The starting design is a nanobody of 122 residues set against a DUF4440 domain-containing protein from Chitinibacteraceae. Every structure and change in binding described here comes from a computational model, not from measurement.

Target sequence: MQTANLLDQLRTAEVRLHGTQIRQDHEQLCQLLHANFVEIGRTGLQFDRANIIEALKVETPYRVWSQDYELQVFSPELVLLRYKSAKLLDDDQLANCAVRSSIWKLEAENWQMIFHQGTAIEAFKKTQNYS

Starting design: QVQLQESGGGLVQAGGSLRLSCAASGNISSNDVMGWYRQAPGKEREFVAGINGVGKTAYADSVKGRFTISRDNAKNTVYLQMNSLKPEDTAVYYCAVMSLSEGLGGGGDIYWGQGTQVTVSS

Modelled complex:
Amino acid sequence: MQTANLLDQLRTAEVRLHGTQIRQDHEQLCQLLHANFVEIGRTGLQFDRANIIEALKVETPYRVWSQDYELQVFSPELVLLRYKSAKLLDDDQLANCAVRSSIWKLEAENWQMIFHQGTAIEAFKKTQNYS
Amino acid sequence: QVQLQESGGGLVQAGGSLRLSCAASGNISSNDVMGWYRQAPGKEREFVAGINGVGKTAYADSVKGRFTISRDNAKNTVYLQMNSLKPEDTAVYYCAVMSLSEGLGGGGDIYWGQGTQVTVSS
């Protein structure tokens, strides 16, 4: 698989996880998240897959902005995706800016996120290319 | 800023009941999610129950059918009715107010109470 094609595929999957429709859909979440999924959020709170699925059921909808996606391939079945994210406010400004790292693992022809970590950063300038 | 004041913890025998309360003050929206997390010694803090501004609820599997979350929007107060308590429910229970979920790239903010101890003896 070409690296540029895989980057686009996984960025699309990551962006789907930012959307309210997917975040409210248990079956889609189980398809995208590995059974052993663990996340450390930008404030330090840790979630496993079951925890995050339950918490998302009551989430208030919001918009996520993301940009500057980079892919590192460790093997044909294991990759690291990194990017910047933020809450997109109604005035088109960014809040709660973070850098994110996701480890994606290919299981039986399906890529699943097995690890995610966010780290708070200072505000960054939006580009026009993503989200 | 959000300030959270919890009450209602204590010691109870297995099979018993407790009701936790948390009053929120400060800059909160009726659309914010209110909820409860818990942390047992040596464990990570875990989600227990949440309720949004329109009354939709969610519960961890380990407490479904035994715990009920409710909310009084006029008082900005969330309650957790805990029935059929088990020793495994022993933990510090933290009230939380969340504007958005933090997970999976979320940009949310979480405000925490100081916690209230719940101890369930066998």

Residues are numbered sequentially along each chain, not by an antibody scheme. The binder's CDR3 makes many of the contacts: Leu104 lies against target Leu33, Phe37 and Ile52, Glu102 hydrogen-bonds to target Thr43, and Asp109 pairs with target Arg42. Binder framework residues, including Tyr37 and Trp112, cover target Leu45.

The first variant is L100M+G103A+G108E+I110N. Binder Leu100 rests on target Tyr62 and Lys87, the backbones of Gly103 and Gly108 bond to target Arg23 and Arg42, and Ile110 grazes target Leu45. With these mutations, the binder is predicted to bind better. Ala103 keeps its bond and binder Tyr37 gains target Phe47, but the other mutated positions lose contact, so the interface offers no clear explanation. This becomes the working design.

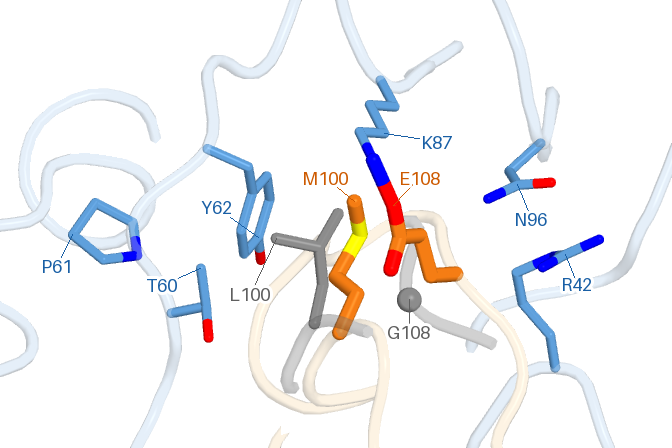
L100M and G108E near target Arg42, Tyr62 and Lys87, with old side chains gray, new ones orange and target residues blue. In every panel, a dashed line is a polar contact in that particular model; the description keeps to bonds found in a majority of the models.

In T57Y+G106K, binder Thr57 only brushes target Val58, and Gly106 now has no steady partner. Against the working design, the pair is predicted to make a far poorer binder. The model finds no reliable placement for it. Both mutations add bulk, but either could be responsible, and neither is kept.

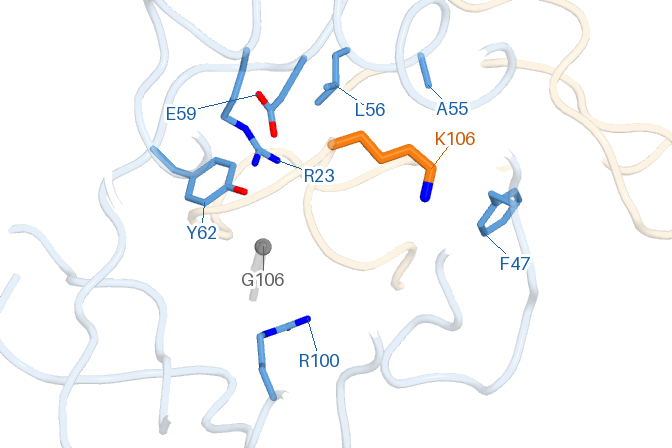
G106K, laid onto the earlier design's pose, near target Arg23, Glu59 and Arg100.

V33H+S101G changes binder Val33, which lies against target Val58 and Glu59, and Ser101, which lightly touches target Arg23, Glu59 and Tyr62. This variant is expected to bind far worse and is dropped. Its position on the target is uncertain; histidine may fit poorly in the valine's place, or glycine may loosen the loop.

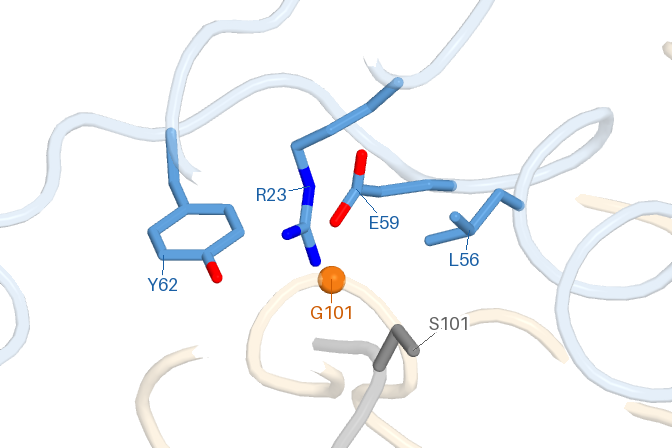
S101G near target Arg23, Glu59 and Tyr62.

G105N+G107P replaces two CDR3 glycines that make no lasting contact. Predicted affinity falls steeply, no dependable complex emerges, and the working design stands. Even without a partner, a glycine may allow a backbone turn that other residues resist.

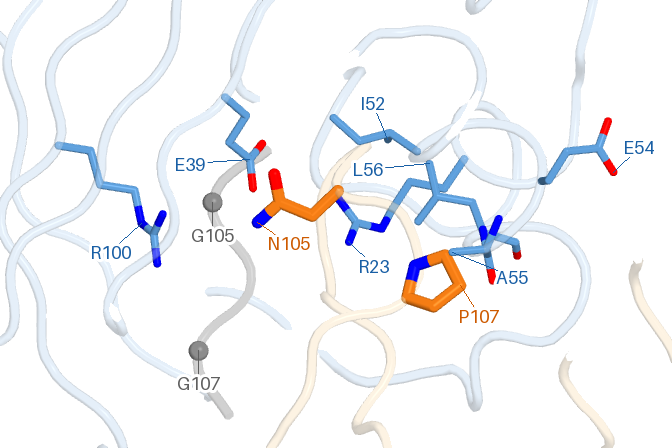
G105N and G107P, laid onto the earlier design's pose, near target Arg23, Glu39 and Arg100.

Next comes N52F+M98I. Binder Asn52 sits against target Val58, while Met98 has no regular partner. With both mutations, the binder is predicted to bind far better. The pose shifts: Phe52 meets target Phe47 and Asn51, Ile98 meets target Thr43 and Leu45, and binder Val33 moves from target Val58 to Leu45. Covering the hydrophobic Leu45 and Phe47 with nonpolar side chains plausibly drives the gain, though the two contributions cannot be separated. Both are carried forward.

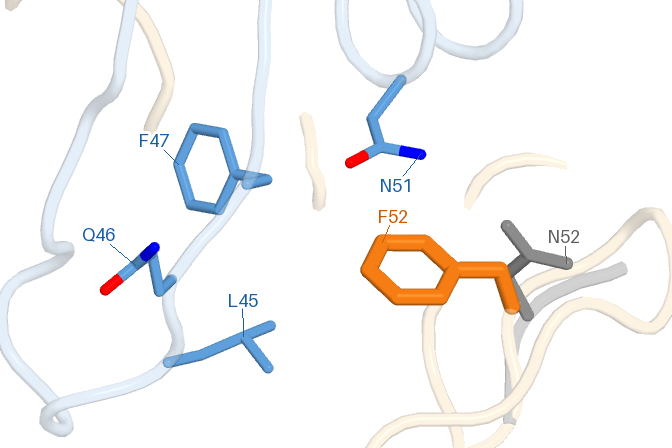
N52F near target Leu45, Phe47 and Asn51, with the old binder laid onto the new pose.

N31S+A103G shortens two binder residues. Asn31 touches target Ala55 and Val58 and bonds to the Ala55 backbone; Ala103 now nestles against target Phe47 and Ile52. Compared with the working design, the predicted result is a poorer binder. Ser31 retains only its packing against Ala55, and Gly103 only the backbone bond to target Arg23. Either loss could explain the decline, and the longer residues stay.

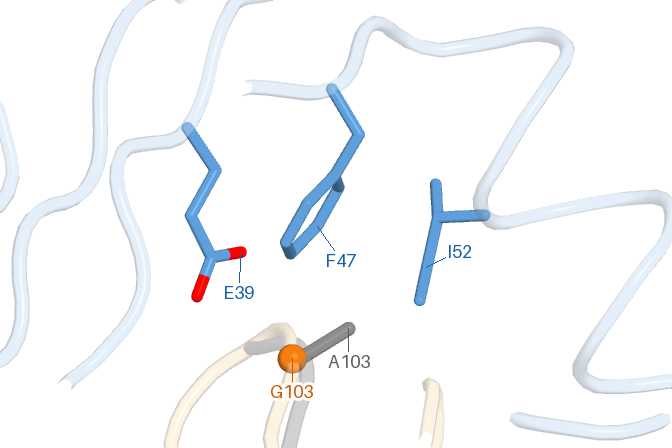
A103G near target Glu39, Phe47 and Ile52.

G105V+G107D alters glycines whose backbones now bond to the target, Gly105 to His116 and Gly107 to Tyr62 and Asn96. The variant is expected to bind far worse and is set aside. It cannot be placed with confidence, perhaps because a branched or charged side chain disturbs the close approach that these bonds need.

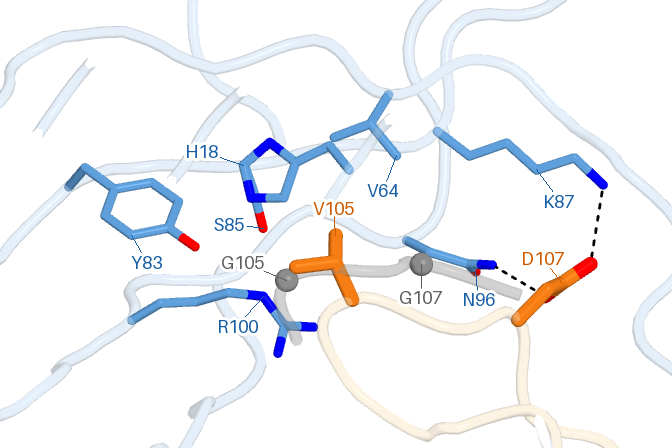
G105V and G107D near target His18, Lys87, Asn96 and Arg100.

M100I+S101L+G105N+G106Y reworks the middle of CDR3. Binder Met100 now lies among target Phe47, Asn51, Ile52 and Ala55, and Ser101 bonds to target Arg23, Glu59 and Tyr62. The backbones of Gly105 and Gly106 bond to target His116 and Arg100. Computed affinity drops sharply, with no trustworthy pose, and the set is discarded. Leucine cannot replace the serine's side-chain hydrogen bond, but that is only one possible cause.

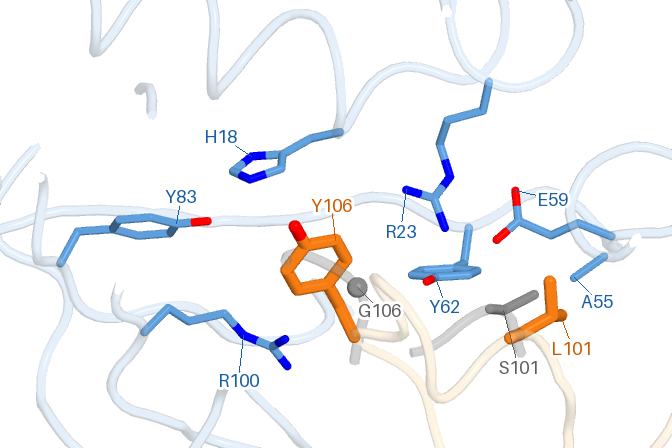
G106Y and S101L near target Arg23, Glu59, Tyr62 and Arg100.

In V33P+F52I+A103K+N110Y, binder Val33, Phe52 and Ala103 cover the patch around target Leu45, Phe47 and Ile52, while Asn110 skims target Arg42 and Thr43. With these mutations, the binder is predicted to bind far worse. The model settles on no clear arrangement. Losing the aromatic ring or forcing lysine into the alanine's nonpolar niche could be costly, and none of the four is kept.

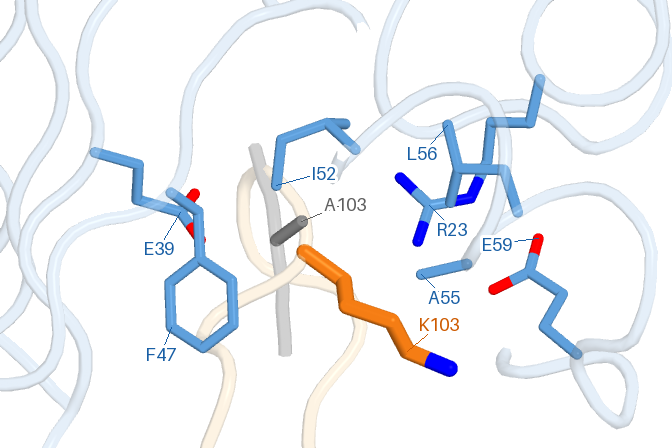
A103K near target Arg23, Phe47 and Ile52.

S101G+G105L removes the binder serine that bonds to target Glu59 and enlarges the glycine that bonds to target His116. Against the working design, this is predicted to give a far poorer binder, again without a credible pose, and it is dropped. Each position has now appeared in several such variants, though never alone.

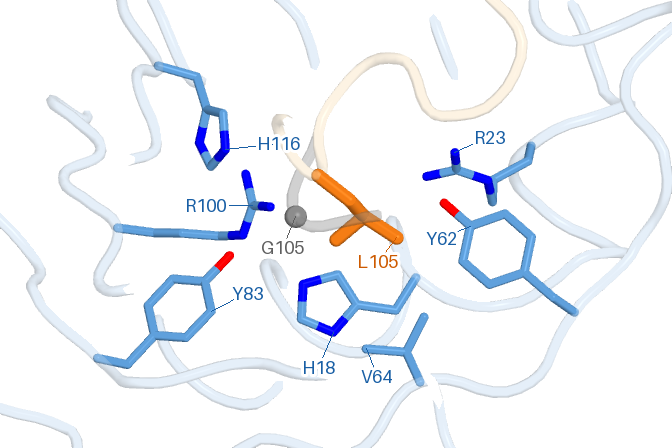
G105L near target His18, Arg100 and His116.

M100V+G106T puts branched residues in place of binder Met100, on the patch around target Phe47, and Gly106, bonded to target Arg100. The variant is expected to bind far worse. Val100 still touches Phe47 and Ala55 but no longer reaches target Asn51 or Ile52. Thr106 lies against target Ser85 and Ala86 without the backbone bond, and binder Leu104 loses target Leu17. The loop appears less well seated, and the working design is unchanged.

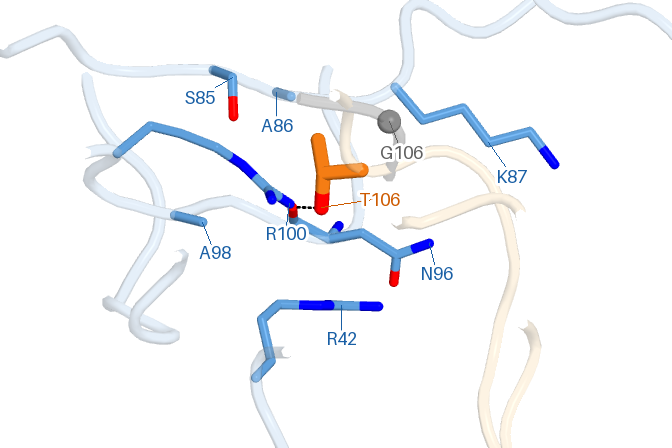
G106T near target Ser85, Ala86 and Arg100.

E108G restores a starting residue. Binder Glu108 rests on target Tyr62, forms a salt bridge with target Lys87 and bonds through its backbone to target Arg42. With this single mutation, predicted affinity rises. Gly108 keeps the Arg42 bond and adds one to target Asn96. Binder Leu104 gains a backbone bond to target His18, and Glu102 pairs with target Arg100, although it also nears the like-charged target Glu39. A better-seated backbone seems to outweigh the lost salt bridge, and Gly108 is carried forward.

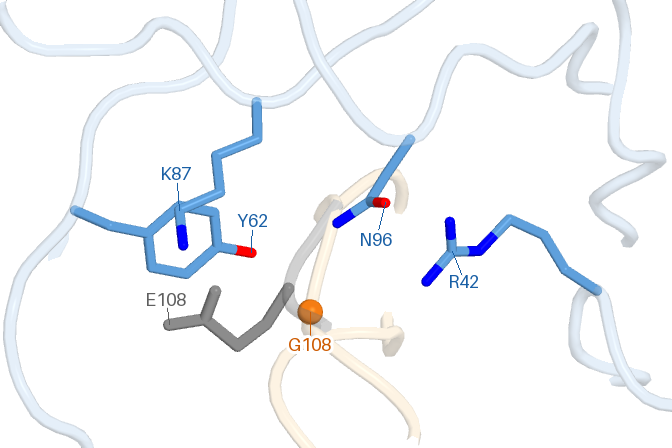
E108G near target Arg42, Tyr62, Lys87 and Asn96.

I98L+S101D+G108D+D109R changes binder Ile98, on target Thr43 and Leu45; Ser101, at target Glu59; Gly108, bonded to target Arg42 and Asn96; and Asp109, paired with target Lys87. With this set, the binder is predicted to bind far worse. The pose shifts, taking Asp101 to target Thr43 and Arg109 toward target Glu59, while Asp108 takes over Lys87. Leu98 has no steady contact, and binder Val33 leaves Leu45. The new polar contacts apparently do not repay the lost packing, and the variant is discarded.

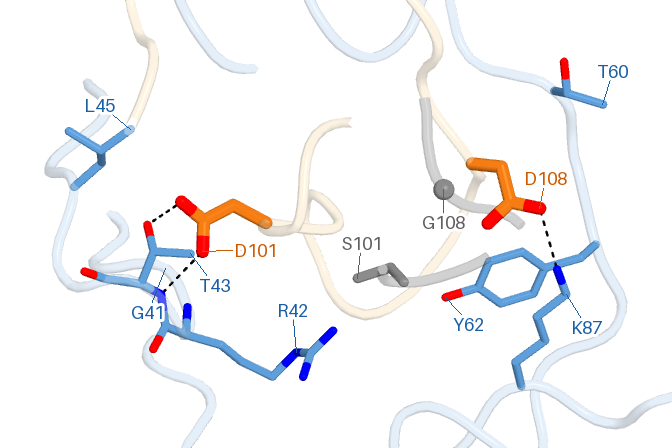
S101D and G108D near target Arg42, Thr43, Tyr62 and Lys87, with the old binder laid onto the new pose.

G107P alone replaces the binder glycine whose backbone bonds to target Tyr62 and Asn96. Predicted binding is about the same as for the working design. Pro107 keeps the Asn96 bond and fits against target Tyr62, Val64, Ala86 and Lys87, perhaps offsetting the lost bonds to Tyr62 and from binder Leu104 to target His18. This tolerance points toward G105N as the problem in the earlier pair, although that pair was tested on a different pose. Gly107 stays.

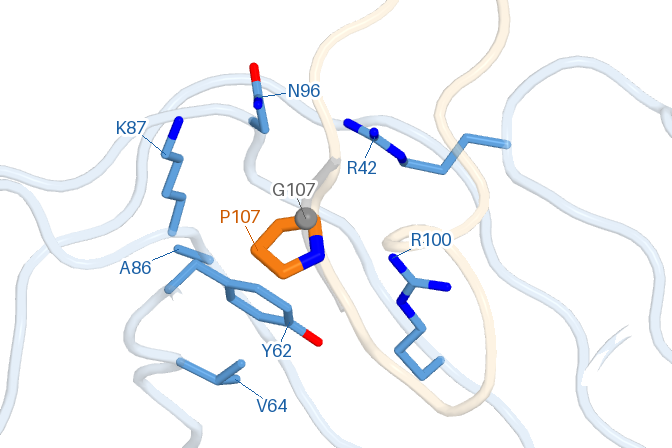
G107P near target Tyr62, Val64, Ala86, Lys87 and Asn96.

In V54R+I98E+L104Y+G107Y, binder Val54 touches target Glu54, Ile98 covers target Thr43 and Leu45, and Gly107 bonds to target Tyr62 and Asn96. Leu104 occupies a pocket of target Leu17, Leu33, Phe37 and Ile52. The variant is expected to bind far worse, has no well-defined pose and is dropped. A charge against Leu45 and a larger, polar ring in the pocket are both plausible causes.

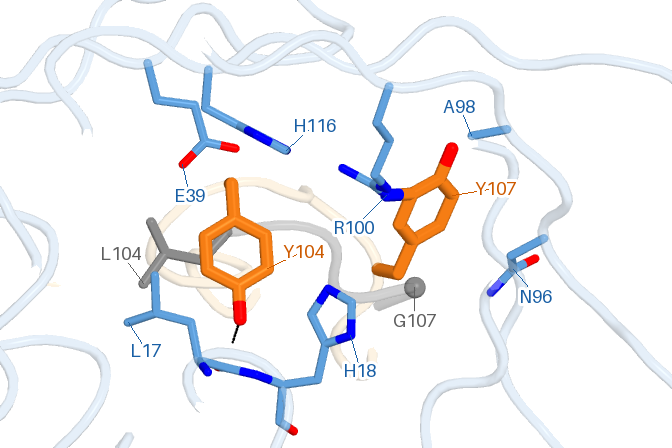
L104Y and G107Y near target Leu17, His18, Glu39 and Asn96.

K56P changes a CDR2 lysine that only grazes target Ala50 and Asn51. Computed affinity holds about steady. Pro56 still brushes Asn51, suggesting that this peripheral position contributes little either way, and the lysine is retained.

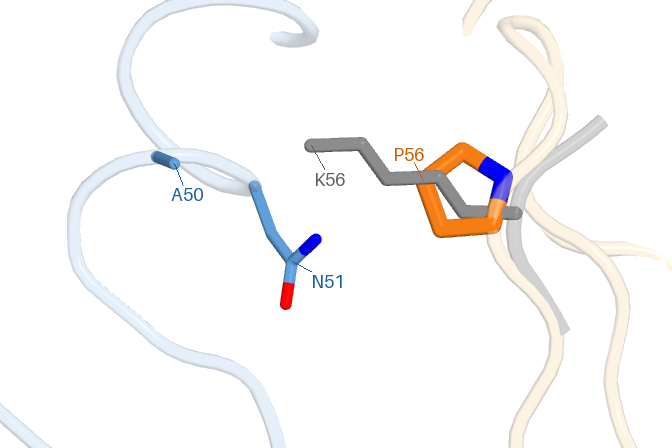
K56P near target Ala50 and Asn51.

V54S+S101N alters binder Val54, against target Glu54, and Ser101, bonded to target Arg23, Glu59 and Tyr62. With both mutations, the binder is predicted to bind better. Ser54 makes only light contact with Glu54. Asn101 keeps the Arg23 and Glu59 bonds and still lies against Tyr62, though its backbone bond there is lost. The contacts do not account for the gain; a polar residue may simply suit the acidic Glu54 better than valine does. The pair enters the working design.

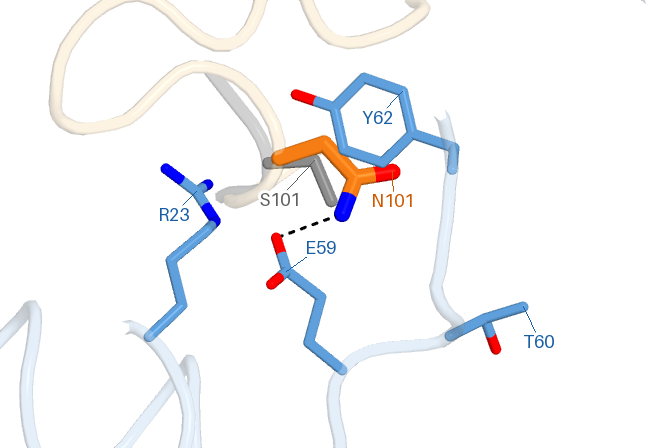
S101N near target Arg23, Glu59 and Tyr62.

In S54N+A103D+G107A+D109R, binder Ser54 skims target Glu54, Ala103 sits against target Phe47 and Ile52, Gly107 bonds to target Asn96, and Asp109 pairs with target Lys87. Against the working design, these mutations are predicted to make a far poorer binder, and they are not kept. No reliable complex is found. Aspartate in a nonpolar niche and arginine facing a lysine would each be unfavorable, but neither is tested alone.

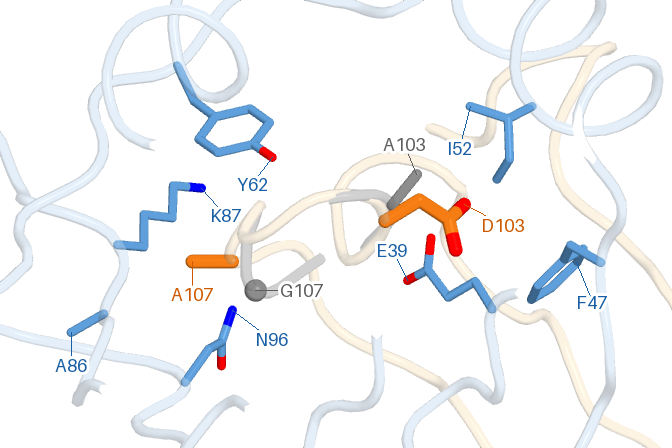
A103D and G107A near target Phe47, Ile52, Lys87 and Asn96.

The best design overall is therefore the one reached with V54S+S101N. It differs from the start by N52F+V54S+M98I+L100M+S101N+G103A+I110N, has a confidently modelled interface and is predicted to bind far better.

Final design: QVQLQESGGGLVQAGGSLRLSCAASGNISSNDVMGWYRQAPGKEREFVAGIFGSGKTAYADSVKGRFTISRDNAKNTVYLQMNSLKPEDTAVYYCAVISMNEALGGGGDNYWGQGTQVTVSS

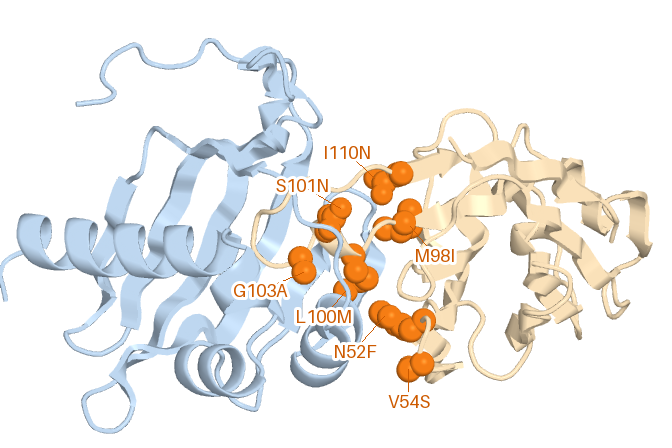
The whole final complex, with the target pale blue, the binder pale orange and side chains that differ from the start as orange spheres.

Against this target, the predictions favor nonpolar cover for the surface formed by its Leu45, Phe47, Ile52 and Ala55. The binder supplies this with Val33, an aromatic Phe52, a branched Ile98, a long Met100 and a small Ala103, while Leu104 fills the adjoining pocket of target Leu17, Leu33, Phe37 and Ile52. Around this core, they favor a small, neutral hydrogen-bonding residue at binder position 101 for target Glu59, with Glu102 facing target Arg42 and Arg100 and Asp109 facing target Lys87. Glycines at binder positions 105 to 108 let the backbone bond to target His116, Tyr62, Asn96 and Arg42, although position 107 also tolerates proline.

The changes to avoid are charges on the hydrophobic patch, shortening of the residues that cover it, side chains at binder positions 105 and 106, and charge reversal at 109. These cautions rest on combined mutations and so are tentative for any one position. The single mutation at binder position 108 gives the clearest lesson: here the predictions favor a glycine that lets the loop settle over a side chain that adds a salt bridge.